The target was a GTP-binding protein from Bacillota, and the binder was a nanobody of 122 residues. The site consisted of a strand of the target together with neighbouring loops and part of a helix.

Target sequence: RHHHHDHGEDCTCGCHDHEHHHHHHADEVFTSWGMETIVPVTRDQLEDILKRLADTKEFGDVLRAKGMLPTENPGEWLYFDLVPQQYEIRQGRPDYTGKVCVIGASLKEEELNSLFGRG

Starting nanobody: QVQLQESGGGLVQAGGSLRLSCAKSGRSYRTYAMGWFRQAPGKEREFVAAINWSNDRTNYADSVKGRFTILRDKGMNTAYLQMNSLEPEDTAVYYCAATAKRPGGSRIEAFWGQGTQVTVSS

Backbone model:
Amino acid sequence: RHHHHDHGEDCTCGCHDHEHHHHHHADEVFTSWGMETIVPVTRDQLEDILKRLADTKEFGDVLRAKGMLPTENPGEWLYFDLVPQQYEIRQGRPDYTGKVCVIGASLKEEELNSLFGRG
Amino acid sequence: QVQLQESGGGLVQAGGSLRLSCAKSGRSYRTYAMGWFRQAPGKEREFVAAINWSNDRTNYADSVKGRFTILRDKGMNTAYLQMNSLEPEDTAVYYCAATAKRPGGSRIEAFWGQGTQVTVSS
């Protein structure tokens, strides 16, 4: 449950003062987090990961994510792309290691490490 | 820098057993997982087994489930692959892999060993 107040300004954003609005005065700075992984994923596991990443703020304010992850099948890798509240998974070509990148604000690095570094 | 030292490969008859070891240097790096991949001549490198360093969760390729067991010793920073009931199809170069993060770094990186040959004769 979040509000835009603090400080000084008002909270209901979206529509604040009409002519010009409305910002929280601290603009968010976007950064990136990434990792390589050797642990395979199933499609169901990846769906659960992406749903949490897209639908919650557990990991910060995620703007986008993408990656490619091995499965227990050598010829089958899962590629994903994600934006807020939406994601897509598709099969793609193998690589040496899995790779994940997340871009956003206030990213929670250790939580992301645990989420994708499942082992 | 991280280096992985594999040992334990060799020649064994079908039905036999071998145990591979992989010791990881670079103790200041935080280890996230270790595991093995294998590559037979003319084939792509394939996943064999991995173990999560913090909670011991394991993953295995379907072709080795029930025959291979991955274990770790955190104190020695070493992973082991116990291979039982070996079949000629298990013949391959086995590569150890690890994922780890350097102190102060933000990225978890993968590191690979040089490989050790396992040959299973019929």

Numbering is sequential along each chain and follows no antibody scheme. All structures and outcomes here were computed rather than measured, and real binding may differ.

In the starting model, CDR3 lay along the target strand G34 to T37, where binder I108 and A110 used their backbones to hydrogen-bond with target E36. Just past the strand, target I38 sat against binder A33, F37, A97 and T99. CDR2 reached the target's C-terminal R118 and G119, while framework residues covered target P40, E72, P74 and T97. Each mutant was made from, and compared with, the best design so far, called the template.

What the CDR3 mutation E109Y produced was essentially unaltered predicted binding. The glutamate had only grazed target E36, whereas the tyrosine lay against target H7, in the histidine-rich N-terminal stretch. Binder R107 also settled onto target G34, and binder R57 no longer sat near the like charge of target R118. Such a tail is probably mobile, so touching it may have offered little. The mutation was not kept.

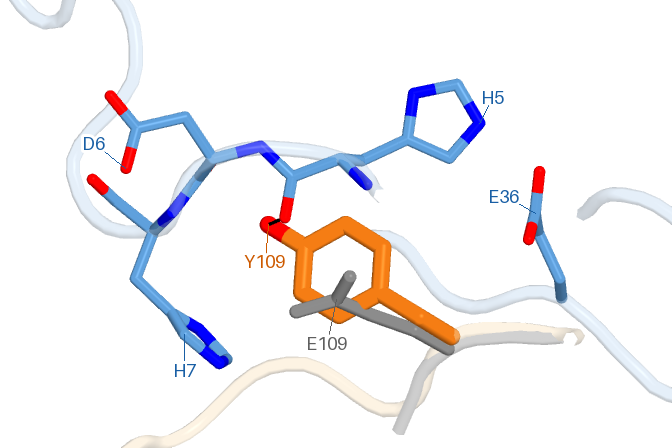
E109Y near target H5, H7 and E36, with the old binder laid onto the new pose; the old side chain is gray, the new one orange and the target's residues blue. In every panel, a dashed line is a polar contact in that particular model; the text goes by what most predictions agree on, which may be fewer bonds.

After A110D in CDR3, the predicted affinity for the target was far lower. The alanine had bonded to target E36 through its backbone and fitted against target E36 and T97. With aspartate, the complex could not be modelled reliably. A larger, negatively charged group beside a glutamate plausibly brought both crowding and repulsion, and the template kept its alanine.

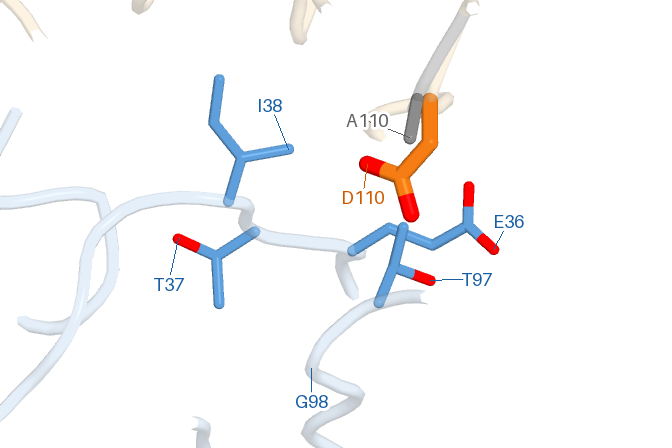
A110D laid onto the template's pose, beside target E36, T37 and T97.

The binder with R57K in CDR2 was predicted to be comparable to the template. The arginine had been close to target R118, a pairing of two positive charges, while the lysine made no lasting contact. Binder N52 also lost its hydrogen bond to the backbone of target R118, which may have offset any relief from repulsion. The template was unchanged.

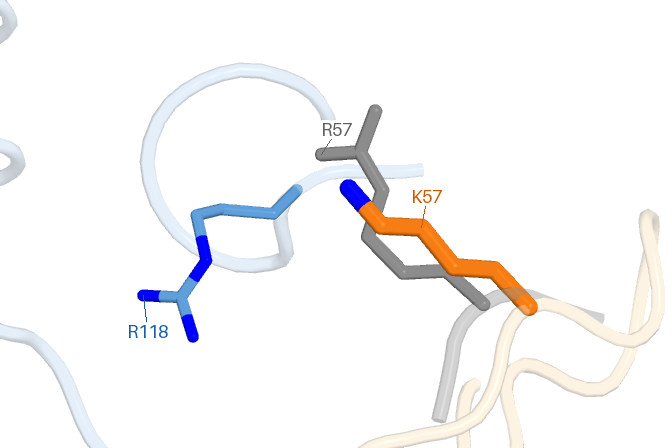
R57K beside target R118.

N52L in CDR2 and R107M in CDR3, made together, appeared beneficial to predicted binding. The asparagine had bonded to the backbone of target R118 and rested on G119, whereas the leucine only brushed these residues and target V39 and G117. At binder position 107, arginine had scarcely reached target G34, but methionine lay across both G34 and M35. A flexible, nonpolar side chain may suit that stretch of strand, although neither mutation was tested alone. Both entered the template.

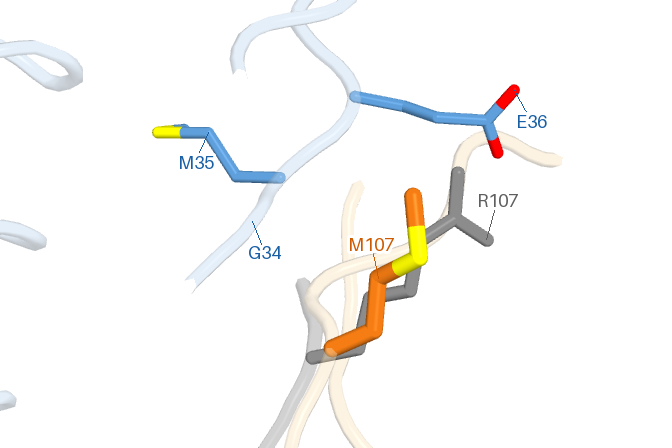
R107M beside target G34, M35 and E36.

Set against this new template, A97V in CDR3 was predicted to be far worse. The alanine's methyl group had touched target I38, and the valine mutant had no dependable placement on the target. Valine branches close to the backbone, so it probably took up room that I38 needed. It was discarded.

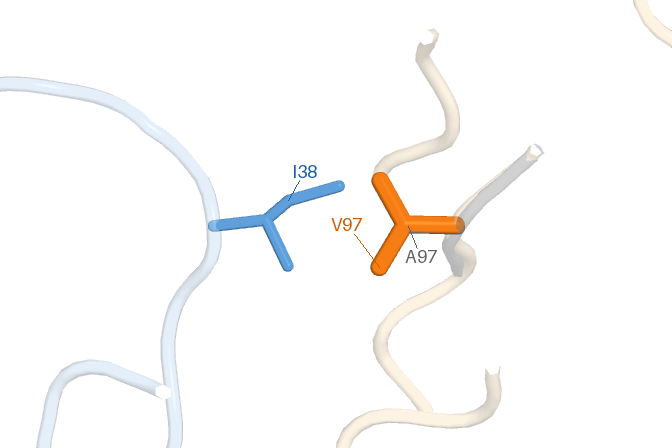
A97V laid onto the template's pose, beside target I38.

For the A100P mutant, the computed strength of binding shrank sharply. This CDR3 alanine had made no consistent contact with the target, yet with proline no trustworthy complex emerged. Direct contacts did not explain the loss. Proline restricts the backbone and removes its amide hydrogen, so it may have distorted the loop next to binder T99. Alanine stayed.

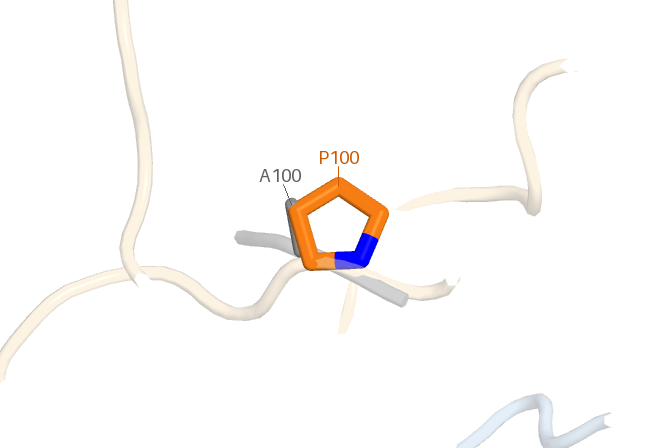
A100P, with no target residue close enough to be drawn.

What G35A in CDR1 and G105L in CDR3 produced together was much weaker predicted binding. Binder G35 had lightly touched target I38, and binder G105 had done the same to the target's E109. The mutant's position on the target was uncertain. An added methyl could have crowded I38, or CDR3 could have needed glycine's flexibility, but the two effects could not be separated. Both glycines were retained.

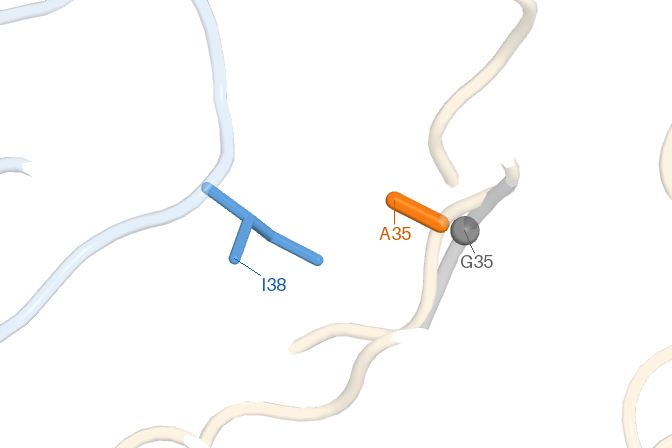
G35A laid onto the template's pose, beside target I38.

After N59K in CDR2 and T99W in CDR3, the modelled affinity was far lower. In the template, N59 had just reached target V39, and T99 had rested on target T37 and I38. No reliable arrangement was found for the mutant. Tryptophan may have been too bulky for the space along the strand, though the lysine could also have contributed. Neither was kept.

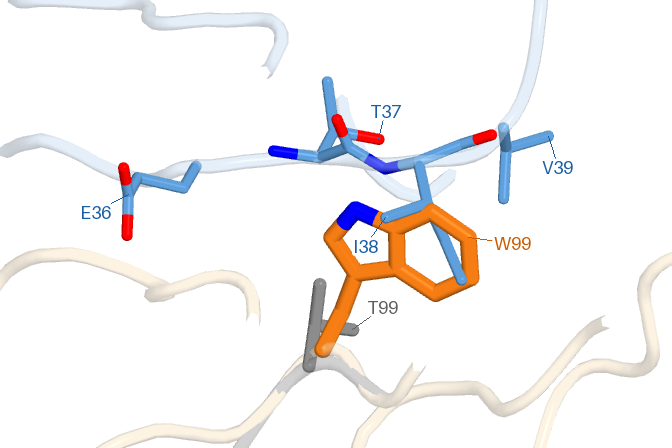
T99W laid onto the template's pose, beside target E36, T37, I38 and V39.

The binder with R57K, now in the presence of L52 and M107, was again comparable to the template in predicted binding. Arginine and lysine each made only glancing contact with target R118. Exchanging one positive side chain for another at the rim of the interface seemed to matter little, and R57 remained.

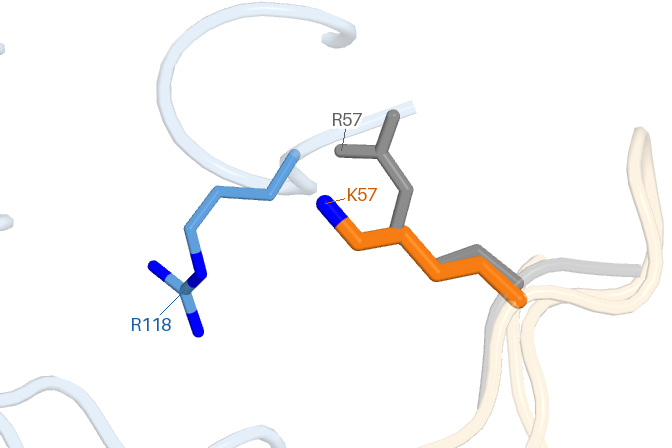
R57K next to target R118.

T99V appeared severely detrimental to predicted binding. Threonine had lain against target T37 and I38, while valine left the binder without a well-defined position. The two side chains are nearly the same shape, differing by a hydroxyl in place of a methyl, so size was an unlikely cause. The comparison suggested that this position needed a polar group. Valine was rejected.

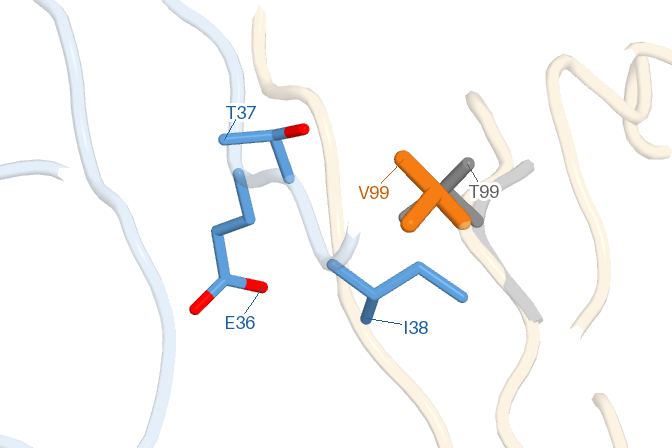
T99V laid onto the template's pose, beside target E36, T37 and I38.

Compared with the template, A110N was computed to be far worse. Where alanine had fitted against target E36 and T97, asparagine gave no convincing complex. Asparagine resembles aspartate in size but is neutral, so charge repulsion could not account for both results at this position. Lack of room was the simpler inference, and A110 stayed.

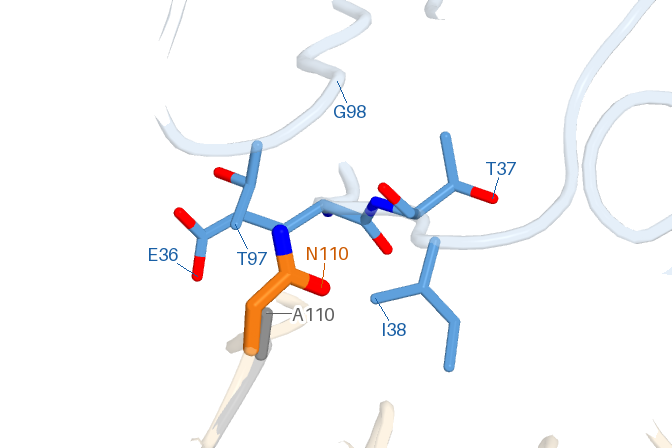
A110N laid onto the template's pose, beside target E36, T37 and T97.

For the mutant combining L52I in CDR2 with I108L in CDR3, the predicted strength of binding shrank. I52 made fuller contact with target V39 than leucine had. L108 preserved the isoleucine's contacts with target M35 and N113 and its backbone bond to E36. Elsewhere, however, binder T99 lost its packing against target T37 and I38, and binder M107 came off target M35. Moving a side-chain branch may thus have loosened the neighbours' fit, though either mutation could have been responsible. The pair was dropped.

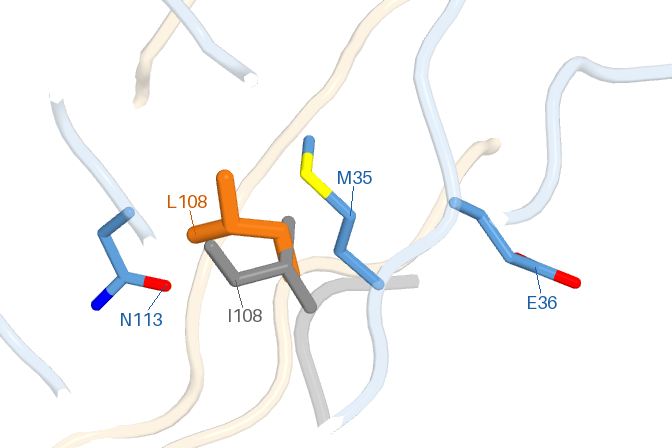
I108L beside target M35, E36 and N113.

What N59K and T99V produced together was far weaker modelled binding. The original residues had met target T37, I38 and, lightly, V39, but the mutant could not be placed with any certainty. Since T99V alone had already caused a large loss, this result said little about the lysine. The template stood.

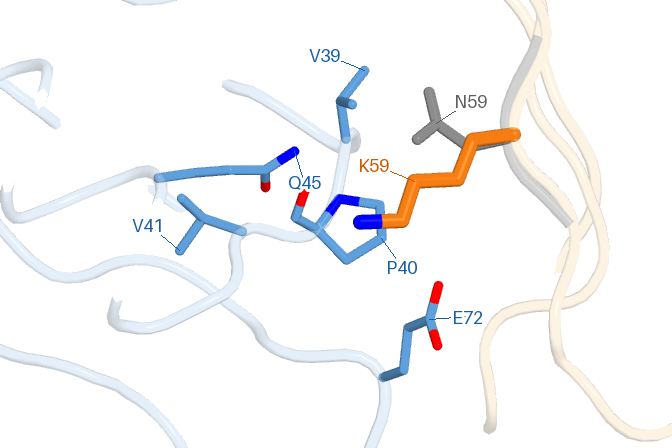
N59K laid onto the template's pose, near target V39, P40 and E72.

After T99Q, the predicted affinity for the target was higher. Glutamine kept the threonine's packing against target T37 and I38, and added hydrogen bonds to T37 and to the backbone of target E36 and I38. Nearby, binder M107 gained packing on E36 as binder A110 lost it, and binder W112 exchanged packing on target T97 for a hydrogen bond. A slender side chain with an amide tip can both donate and accept hydrogen bonds along a strand. That offered a reading of the whole series at position 99: threonine and glutamine were polar and fitted, valine was nonpolar, and tryptophan was probably too large. Q99 joined the template.

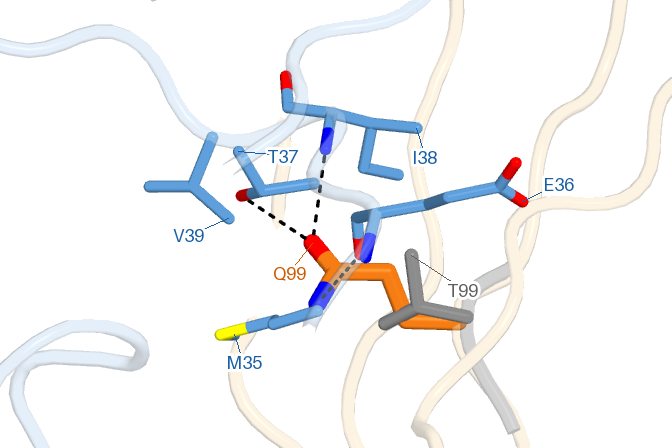
T99Q beside target M35, E36, T37, I38 and V39.

The binder with I108R was predicted to bind more strongly than the template. Arginine retained the contact with target M35 and the backbone-to-backbone bond with E36, but gave up target N113. Across the interface, binder L52 closed onto target V39, and binder N59 met target P40 and hydrogen-bonded to E72. In exchange, binder Q99 lost its hold on target I38, and binder K101 lost a salt bridge with target E109. Arginine's long stem can pack while its charged tip stays in water, and the benefit may have come from a small reseating of the whole nanobody. R108 was carried forward.

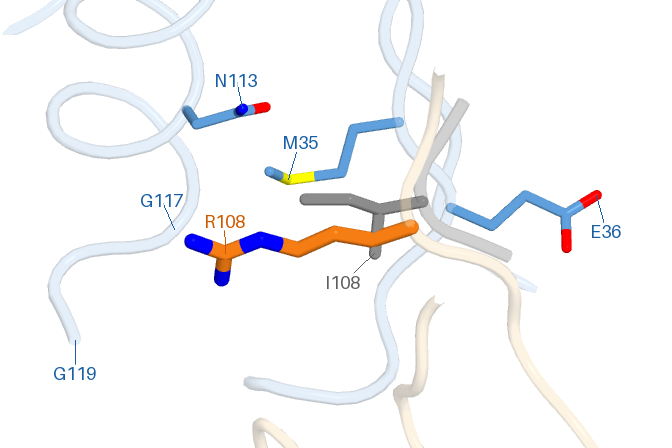
I108R near target M35, E36, N113 and G119.

R108Y appeared strongly detrimental to predicted binding. Tyrosine kept the arginine's contacts with target M35 and E36 and restored the one with N113. Binder Y32 also packed against target G117 and bonded to its backbone, and binder Q99 regained its bond to the backbone of target I38. These contacts did not explain the result, a reminder that more contacts need not mean a better design. The mutation was not kept.

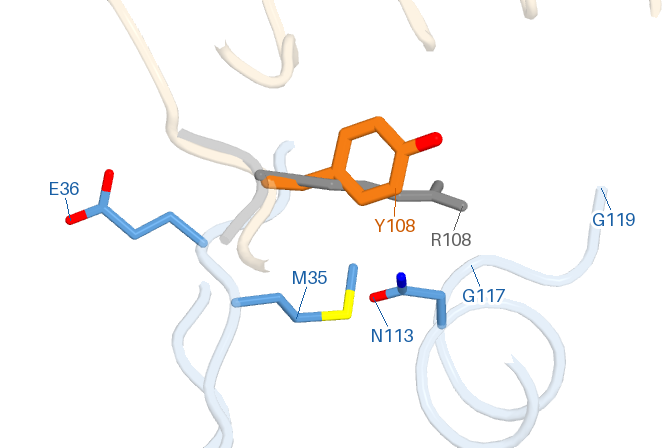
R108Y near target M35, E36, N113 and G117.

The best design overall therefore carried N52L, T99Q, R107M and I108R. It was predicted to bind far better than the starting nanobody, and its interface was modelled with confidence.

Final nanobody: QVQLQESGGGLVQAGGSLRLSCAKSGRSYRTYAMGWFRQAPGKEREFVAAILWSNDRTNYADSVKGRFTILRDKGMNTAYLQMNSLEPEDTAVYYCAAQAKRPGGSMREAFWGQGTQVTVSS

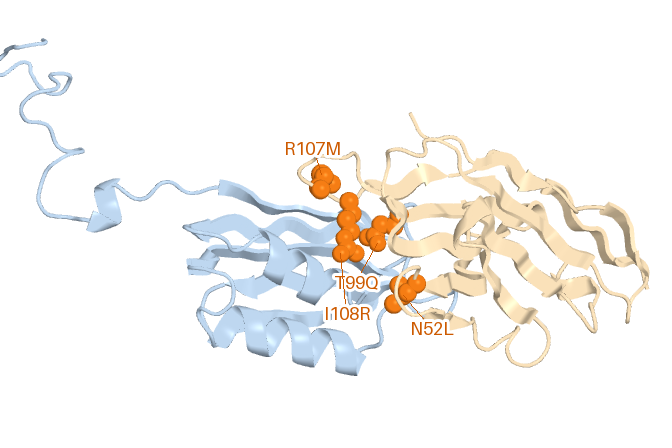
The whole final complex, with the target pale blue, the binder pale orange and the side chains that differ from the start as orange spheres.

What the predictions favored for this target was a CDR3 fitted closely along the target strand G34 to T37, anchored to E36 through the backbone of binder positions 108 and 110. On the binder, they favored a slender polar side chain at 99, preferably glutamine, and arginine over isoleucine or tyrosine at 108. Methionine at 107 and leucine at 52 were favored as a pair. Binder A33, F37 and A97 cradled target I38, while binder F47 and N59 covered target P40 and E72, although of these only A97 was tested alone.

The predictions also favored keeping small alanines at binder positions 97 and 110. They disfavored larger residues there, valine at 99, proline at 100 and tyrosine at 108, along with the pairs G35A with G105L, N59K with T99W, and L52I with I108L. The mutations tried at binder positions 57 and 109 made little predicted difference.